Target, an ankyrin repeat domain-containing protein from Zooshikella ganghwensis: MRVFSIFLLCLLYGCNFCDNEDRRIIKAARNGDLQTIKEYLDNEGDPNIVCYDPKAGRLGMDHDLRYTAANSGNLQLVTALVETGKYSKKDLDSMLYTTLYNGHTSISKYLLSQNPEYTFNPKTTHKFFSGSMYLEDAKFTQHMALLDDLGADYTTYLYFLTI

Starting design, a 70-residue minibinder: PSVRDQARILVKAALRKAAENAGSPSEKTRKLAKESAKRAKKLAKTVKNGNEAEVQEALWKLMRILMSFQ

Predicted structure:
């Protein structure tokens, strides 16, 4: 009764609850378990997991495999997912934003190579500078060089820093 | 403006912020002001003696310090 009632409410209100496989794959991605992810994909697993987990945390948690992978800092994991060919240009752009925001420079460069038509939005320049704040020096320099290459405008942000 | 012009502007601002915050009641802020002055002096030397890549890198590092005042 309760299981059927929850399932029926999910169908009526359009929610997608995480099953045990979804949770297992999201956890594997969070932990950088590339072998589990590759086995999942080799068995025709869906790289577009998006679901709600009511058991995660006090209020439940939304899971998104694309976001989890982009946020992970694991280039091999991101590459395995992107190579499935099942991510749209919009999906790749969203992942790129996440990697620029968090300073995952090697992943950002890879995602840019997969979408050569990407156009940098100058209005986001300050967000991506802030995201690099706690990187070690070598990674910080690489991140700033990438932003410069994308066309980041230092002049406006420089002026803001002088106030 | 050139990278060297940007660097000269930032050096002036960083030294001003360092002076303004040197007497702060916050030890964290006083240490940040001291580091800002140190990095500003290094950037000024690099503008005089360094190539453009060295100036660019030093400029970004000073920008990061100034973000910490925010």
């Amino acid at each position: 009764m309760r299981v059927f009632s929850i399932f029926l409410l999910c169908l009526l209100y359009g929610c997608n609850f995480c099953d045990n496989e979804d949770r297992r794959i999201i956890k594997a991605a969070r932990n950088g378990d590339l072998q589990t992810i590759k086995e999942y994909l080799d068995n025709e697993g869906d790289p577009n997991i998006v679901c709600y987990d009511p058991k995660a945390g006090r209020l439940g948690m939304d899971h998104d495999l694309r976001y989890t992978a982009a946020n992970s800092g694991n280039l091999q994991l991101v590459t395995a997912l992107v190579e499935t060919g099942k991510y749209s240009k919009k999906d790749l752009d969203s992942m790129l934003y996440t990697t620029l925001y968090n300073g995952h420079t090697s992943i950002s460069k890879y995602l840019l190579s997969q979408n050569p038509e990407y156009t940098f939005n100058p209005k986001t320049t300050h967000k991506f500078f802030s995201g690099s704040m706690y990187l070690e020096d070598a990674k910080f320099t690489q991140h700033m060089a990438l932003l410069d290459d994308l066309g980041a405008d230092y002049t406006t942000y420089l002026y803001f820093l002088t106030i | 403006p050139s990278v060297r012009d940007q660097a000269r502007i930032l050096v002036k601002a960083a030294l001003r912020k360092a002076a303004e915050n040197a007497g702060s009641p916050s030890e964290k802020t006083r240490k940040l002001a001291k580091e800002s002055a140190k990095r500003a002096k290094k950037l000024a030397k690099t503008v005089k003696n360094g190539n453009e890549a060295e100036v660019q890198e030093a400029l970004w590092k000073l920008m990061r310090i100034l973000m910490s005042f925010q």

The site is largely helical. It combines hydrophobic target residues, including F129, M133, F140, M144, Y154, L158 and L161, with polar ones such as D137, T141, D148 and T162. The binder initially meets it with helices 1 and 3.

All structures and binding effects here, however plausible, are computed rather than measured. Each trial mutates the template, the best design so far, and is compared with it.

## Trial 1: A13I

Binder A13, in helix 1, rests against target T162. Might the A13I variant be expected to bind more poorly?

Result: Yes, poorer binding is expected. I13 reaches target L161 as well as T162, but binder M63 and M67 lose L161. The branched side chain may crowd helix 3 away from that leucine.

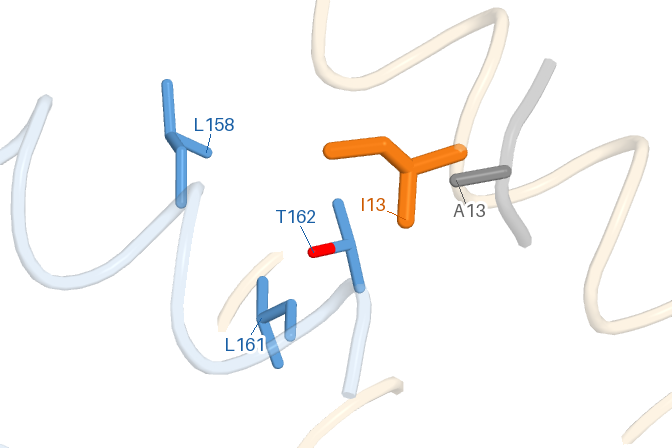
A13I near target L158, L161 and T162, with the old side chain gray, the new one orange and target residues blue. Throughout, dashed lines are the polar contacts of just the one model drawn; the description keeps to bonds found in a majority of the models.

## Trial 2: P1E, R16Q, R64E, S68D

Binder P1 grazes target T155, R16 hydrogen-bonds to the T162 backbone, and S68 brushes M133. R64, in helix 3, packs against target M133 and F140, hydrogen-bonds to the L135 backbone and forms a salt bridge with D137. Is this variant a predicted improvement or regression?

Result: A large regression, with no reliable binding pose. Placing a negative charge near D137 could be repulsive, though the mutations cannot be judged separately.

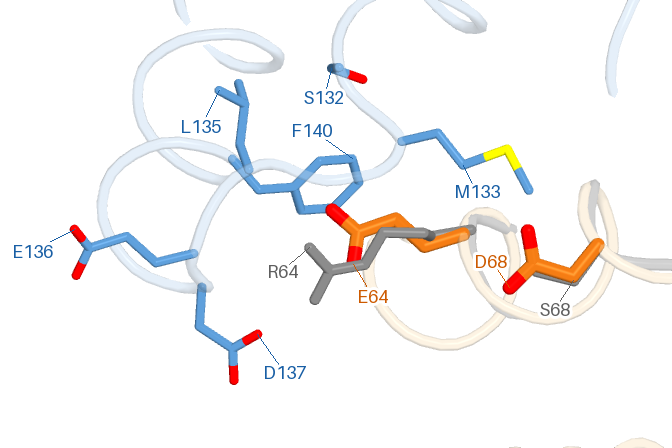
R64E and S68D, overlaid on the template's pose, near target M133, L135, D137 and F140.

## Trial 3: L10A, E57K, L59D, R64F

Binder L10 packs against target L158, which L59 only skims. E57 touches target T141, and R64 pairs with D137. Could you say whether the binder is predicted to attach better after these mutations?

Result: No, it should attach far less well, and no dependable pose emerges. Lost hydrophobic cover for L158 and the missing salt bridge are both plausible causes.

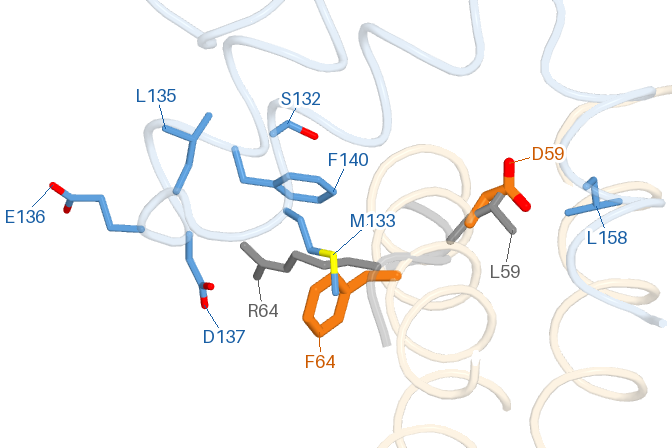
R64F and L59D, overlaid on the template's pose, near target M133, D137, F140 and L158.

## Trial 4: A13S, R64K, M67N, Q70D

Binder A13 touches target T162, R64 pairs with D137, and terminal Q70 meets F160. M67, in helix 3, lies against target F129, M133, Y157 and L161. Might this variant be expected to bind more poorly?

Result: Yes, far poorer binding is expected, and its placement is uncertain. Lysine keeps arginine's charge but offers fewer hydrogen bonds, while asparagine is ill suited to M67's greasy surroundings. Any of the mutations could contribute.

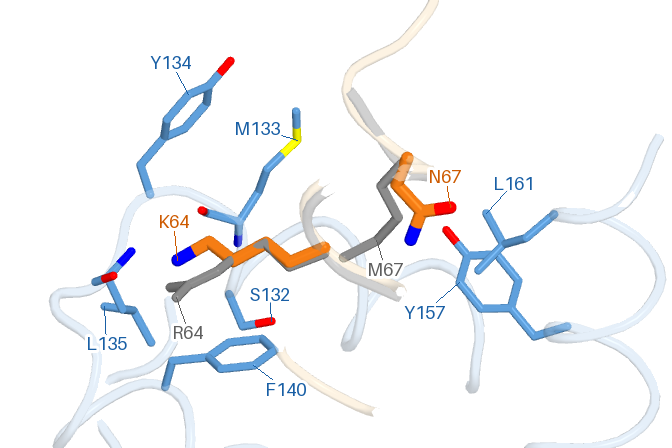
R64K and M67N, overlaid on the template's pose, near target M133, L135, F140, Y157 and L161.

## Trial 5: Q6E

Binder Q6, in helix 1, leans on target L158. Is Q6E a predicted improvement or regression?

Result: Neither; it performs on par. E6 touches and hydrogen-bonds to target T155 instead. Binder I9 gains target Y159 while M63 loses F129, so the changes may cancel. The template keeps Q6.

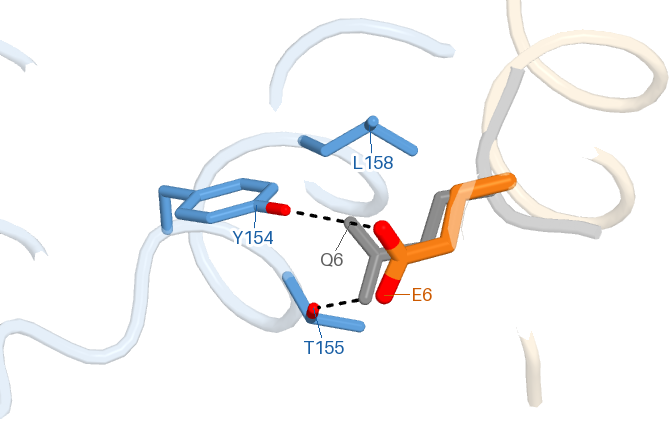
Q6E near target Y154, T155 and L158.

## Trial 6: M63W

Binder M63, in helix 3, nestles among target F129, Y154, L158 and L161. Is the binder predicted to attach better after M63W?

Result: No, it should attach less well. W63 keeps F129 and Y154 and reaches M144, but gives up both leucines. Although binder L59 gains Y154, the rigid indole probably fits this hollow less well than flexible methionine.

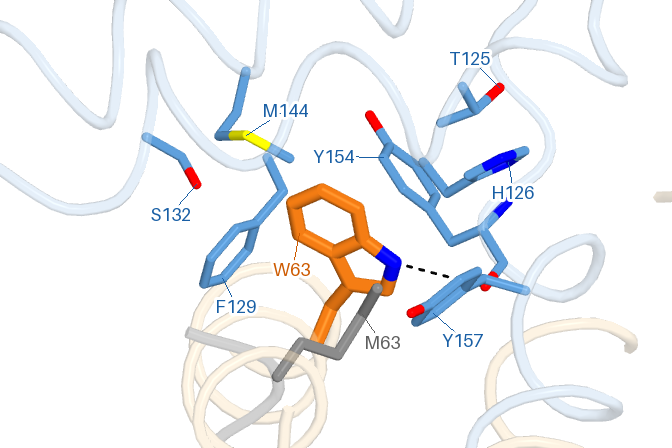
M63W near target F129, M144, Y154 and Y157.

## Trial 7: L10M, R16K, K17E, K61R

In helix 1, binder L10 touches target L158, while R16 and K17 hydrogen-bond to the backbones of T162 and I163, respectively. K61, in helix 3, lies against target D137. Might this variant be expected to bind more poorly?

Result: Yes, poorer binding is expected. M10 adds target L161 and R61 forms a salt bridge with D137, but K16 and E17 make no lasting contact. Releasing the end of the target chain may outweigh the gains, though no mutation is isolated.

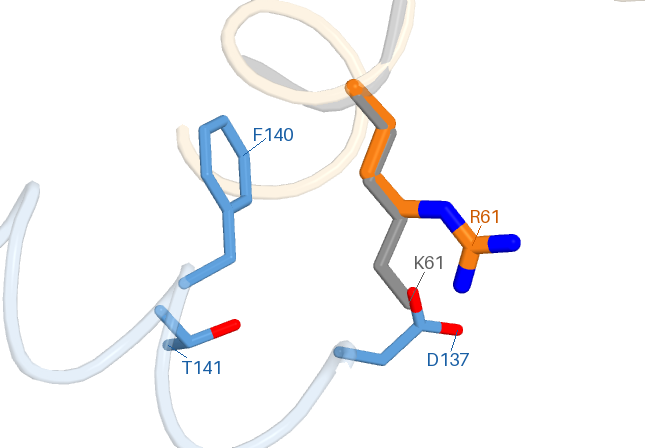
K61R near target D137, F140 and T141.

## Trial 8: L32N

Binder L32, in helix 2, has no persistent contact with the target. Is L32N a predicted improvement or regression?

Result: An improvement, and L32N enters the template. N32 also stays clear of the target, and binder M67 loses target L161. The contacts do not explain the gain; an effect on the binder's own fold is possible.

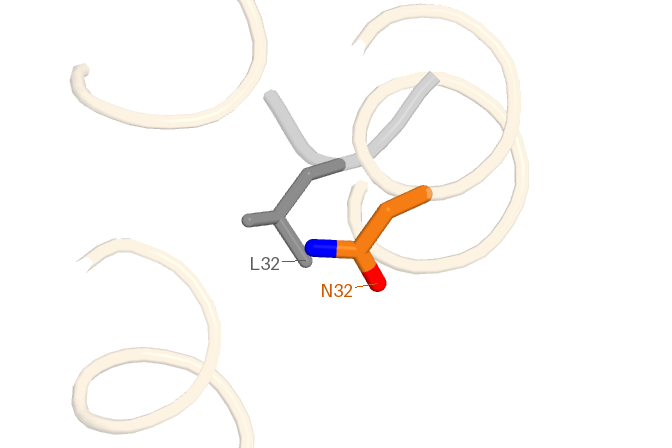
L32N, with no target residue close enough to draw.

## Trial 9: A44V

Binder A44 also sits in helix 2, without a regular target partner. Is the binder predicted to attach better after A44V?

Result: No, it should attach less well. V44 makes no lasting contact either, and binder K61 stops packing against target D137. Valine is bulkier and less favorable in helices than alanine, so it may disturb the bundle.

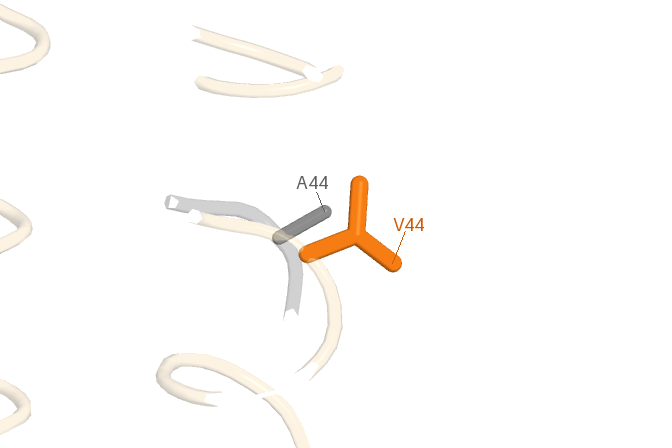
A44V, with no target residue close enough to draw.

## Trial 10: R16K

Binder R16, in helix 1, hydrogen-bonds to the backbone of target T162. Might the R16K variant be expected to bind more poorly?

Result: No; predicted binding is similar. K16 loses the bond and finds no replacement, suggesting that this interaction contributes little. The template is unchanged.

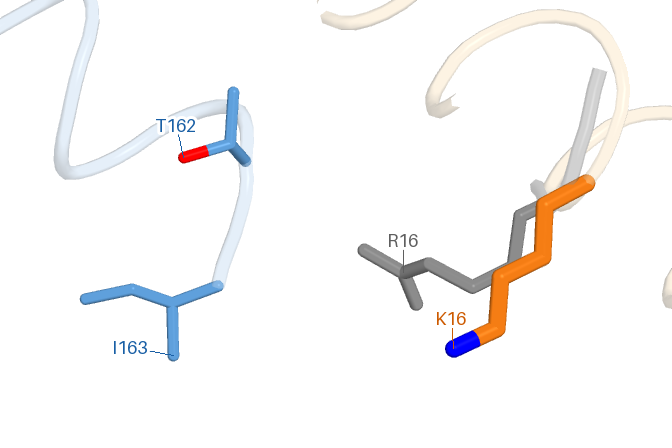
R16K near target T162 and I163.

## Trial 11: K61H

In the current template, binder K61 lies against target D137 and forms a salt bridge with it. Is K61H a predicted improvement or regression?

Result: An improvement, and K61H is carried forward. H61 packs against target D137 and F140 and hydrogen-bonds to T141, while binder R39, in helix 2, takes up a salt bridge with D137. The compact polar ring seems to suit this mixed surface, and may leave room for R39.

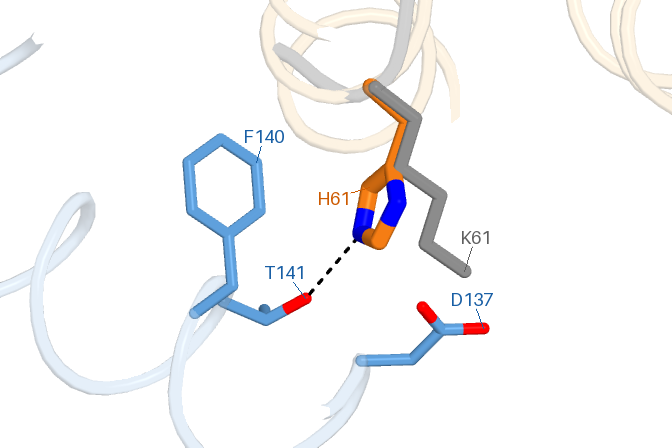
K61H near target D137, F140 and T141.

## Trial 12: M63F

Binder M63 now touches target F129, Y154, Y157, L158 and L161. Is the binder predicted to attach better after M63F?

Result: No, it should attach less well. F63 keeps the same partners, so the contacts alone give no explanation. As with tryptophan, a stiff aromatic ring may fit awkwardly here.

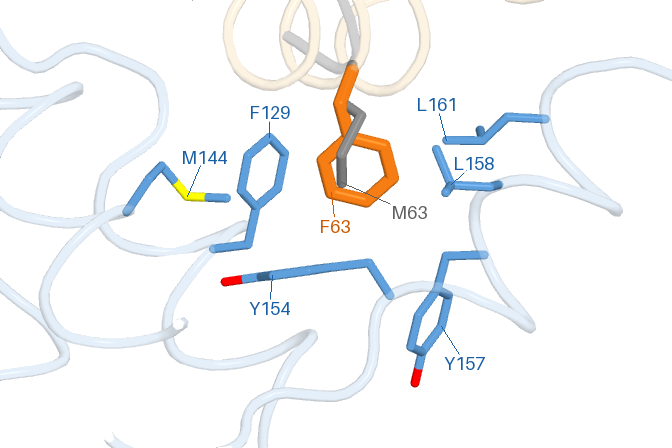
M63F near target F129, Y154, Y157, L158 and L161.

## Trial 13: M63I

Binder M63 occupies that same hollow of target aromatics and leucines. Might the M63I variant be expected to bind more poorly?

Result: No; predicted binding is similar, and M63 stays. I63 loses target Y157 but holds the other partners, and binder R64 gains F129. The hollow apparently accepts nonaromatic hydrophobic side chains more readily than rings.

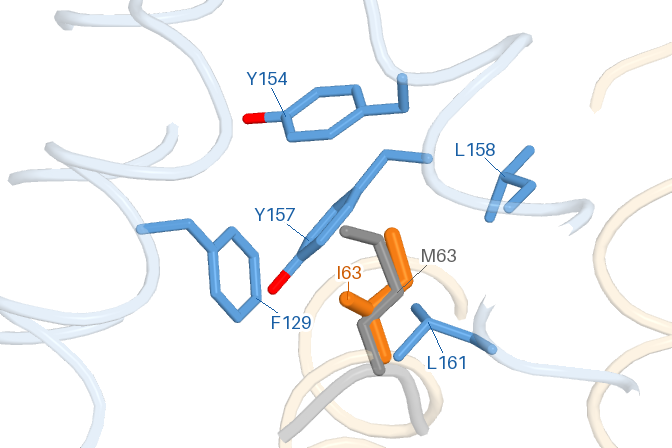
M63I near target F129, Y154, Y157, L158 and L161.

## Trial 14: R64M

Binder R64 lies along target M133 and F140, with its tip engaging D137 and the L135 backbone. Is R64M a predicted improvement or regression?

Result: A large regression. M64 preserves the packing but loses the salt bridge and hydrogen bond, and binder M63 loses target Y157. Arginine's charged tip therefore appears essential, consistent with the earlier variants that replaced it.

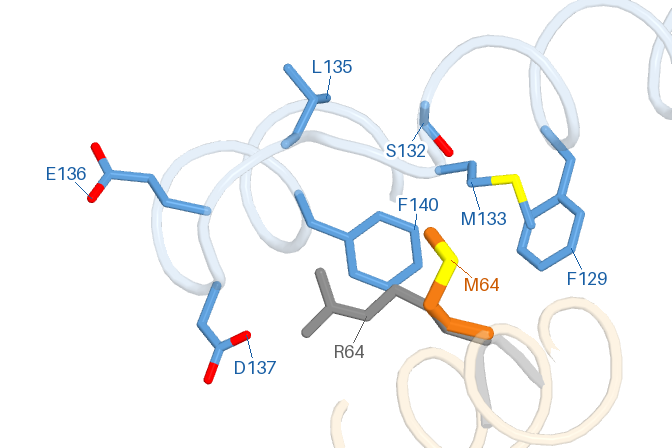
R64M near target M133, L135, D137 and F140.

## Trial 15: A13W, R39Q, S68T, Q70E

Binder A13 touches target T162, and R39 pairs with D137. S68 and Q70 only brush target M133 and L161, respectively. Is the binder predicted to attach better after these mutations?

Result: No, it should attach far less well. W13 packs against target L161 and T162 and hydrogen-bonds to the L161 backbone, T68 grazes M133 and Y134, and binder M67 gains Y157. However, Q39 and E70 have no stable partner, and R16 loses its hydrogen bond. The missing salt bridge and bulk at position 13 are both suspects.

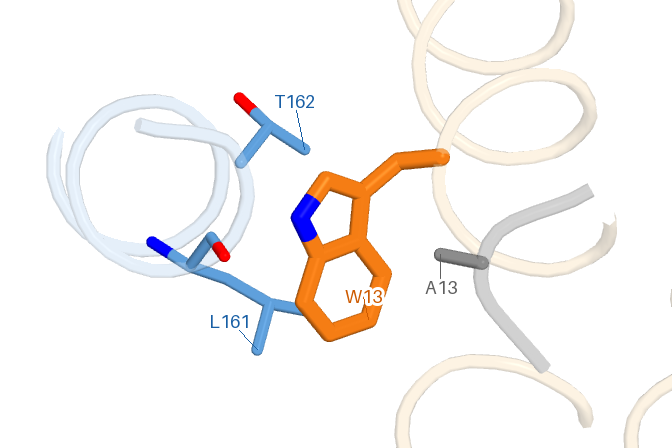
A13W near target L161 and T162.

## Trial 16: R39A

Binder R39 reaches from helix 2 to form a salt bridge with target D137. Might the R39A variant be expected to bind more poorly?

Result: Yes, far poorer binding is expected. A39 loses touch with the target, and new contacts from binder K17 to the L161 backbone and M67 to Y157 do not compensate. The salt bridge likely matters greatly, and its loss could also account for trial 15.

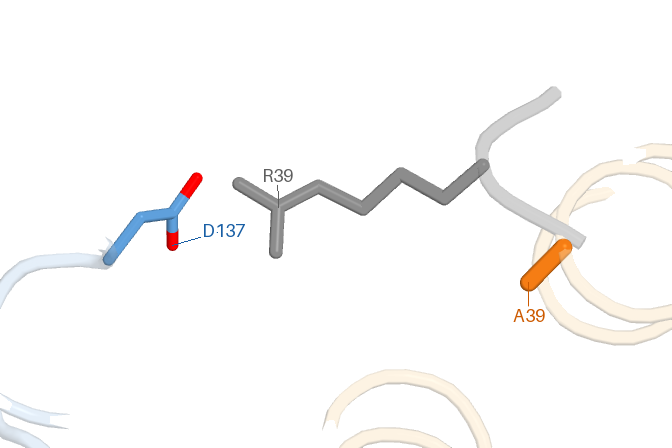
R39A near target D137.

## Trial 17: Q6N

Binder Q6 now makes only glancing contact with target L158. Is Q6N a predicted improvement or regression?

Result: Neither; it performs on par, and Q6 remains. The shorter N6 settles against L158. Together with Q6E, this suggests that the position tolerates various polar side chains.

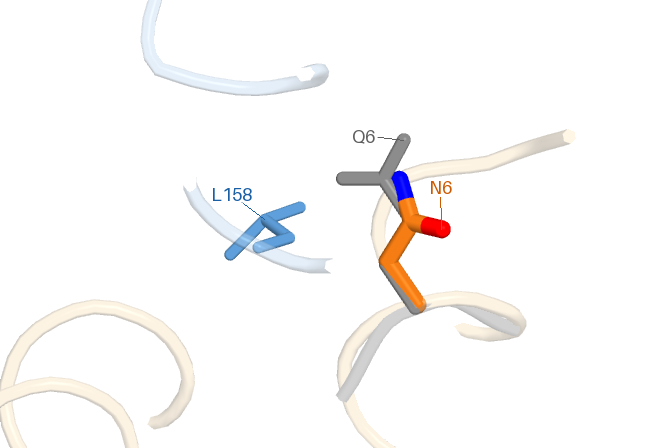
Q6N near target L158.

## Trial 18: R16K, A18I, Q56K, L66F

In helix 1, binder R16 hydrogen-bonds to the target's T162 backbone, and A18 has no steady partner. In helix 3, Q56 also lacks one, while L66 touches target L161. Is the binder predicted to attach better after these mutations?

Result: Yes, it should attach better, and all four are kept. K56 packs against target D148 and forms a salt bridge with it. F66 retains L161, which binder M63 loses, while K16 and I18 make no lasting contact. The new charge pair is a plausible cause, but it is never tested alone.

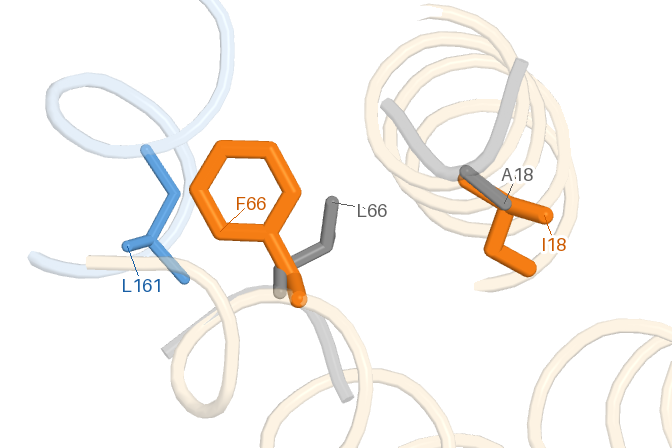
L66F and A18I, shown with target L161.

## The overall best design

The trial 18 variant carries R16K, A18I, L32N, Q56K, K61H and L66F. Its interface is confidently modelled, and it is predicted to bind far better than the starting design.

Final sequence: PSVRDQARILVKAALKKIAENAGSPSEKTRKNAKESAKRAKKLAKTVKNGNEAEVKEALWHLMRIFMSFQ

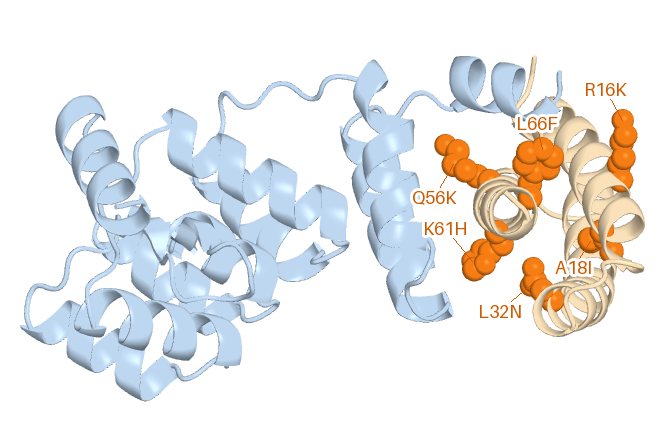
The whole final complex, with the target pale blue, the binder pale orange and side chains that differ from the start as orange spheres.

## What this target wants

The predictions favor arginines at binder positions 39 and 64, both paired with target D137, and histidine at 61, against F140 and T141. Lysine at 56, facing target D148, may help too.

Beside these polar anchors, they favor hydrophobic packing from helix 3. Binder W60, never mutated, covers target F140, M144, A145, D148 and Y154. Position 63 suits methionine or isoleucine, against F129, Y154 and L158, while M67 meets F129, M133 and L161. Binder L10, L59 and F66 cover the target's leucines, though none is varied alone.

Positions 6 and 16 appear tolerant. Away from the interface, the predictions prefer asparagine to leucine at 32 and alanine to valine at 44. They argue against replacing either anchoring arginine, putting an aromatic ring at 63, or adding bulk at 13.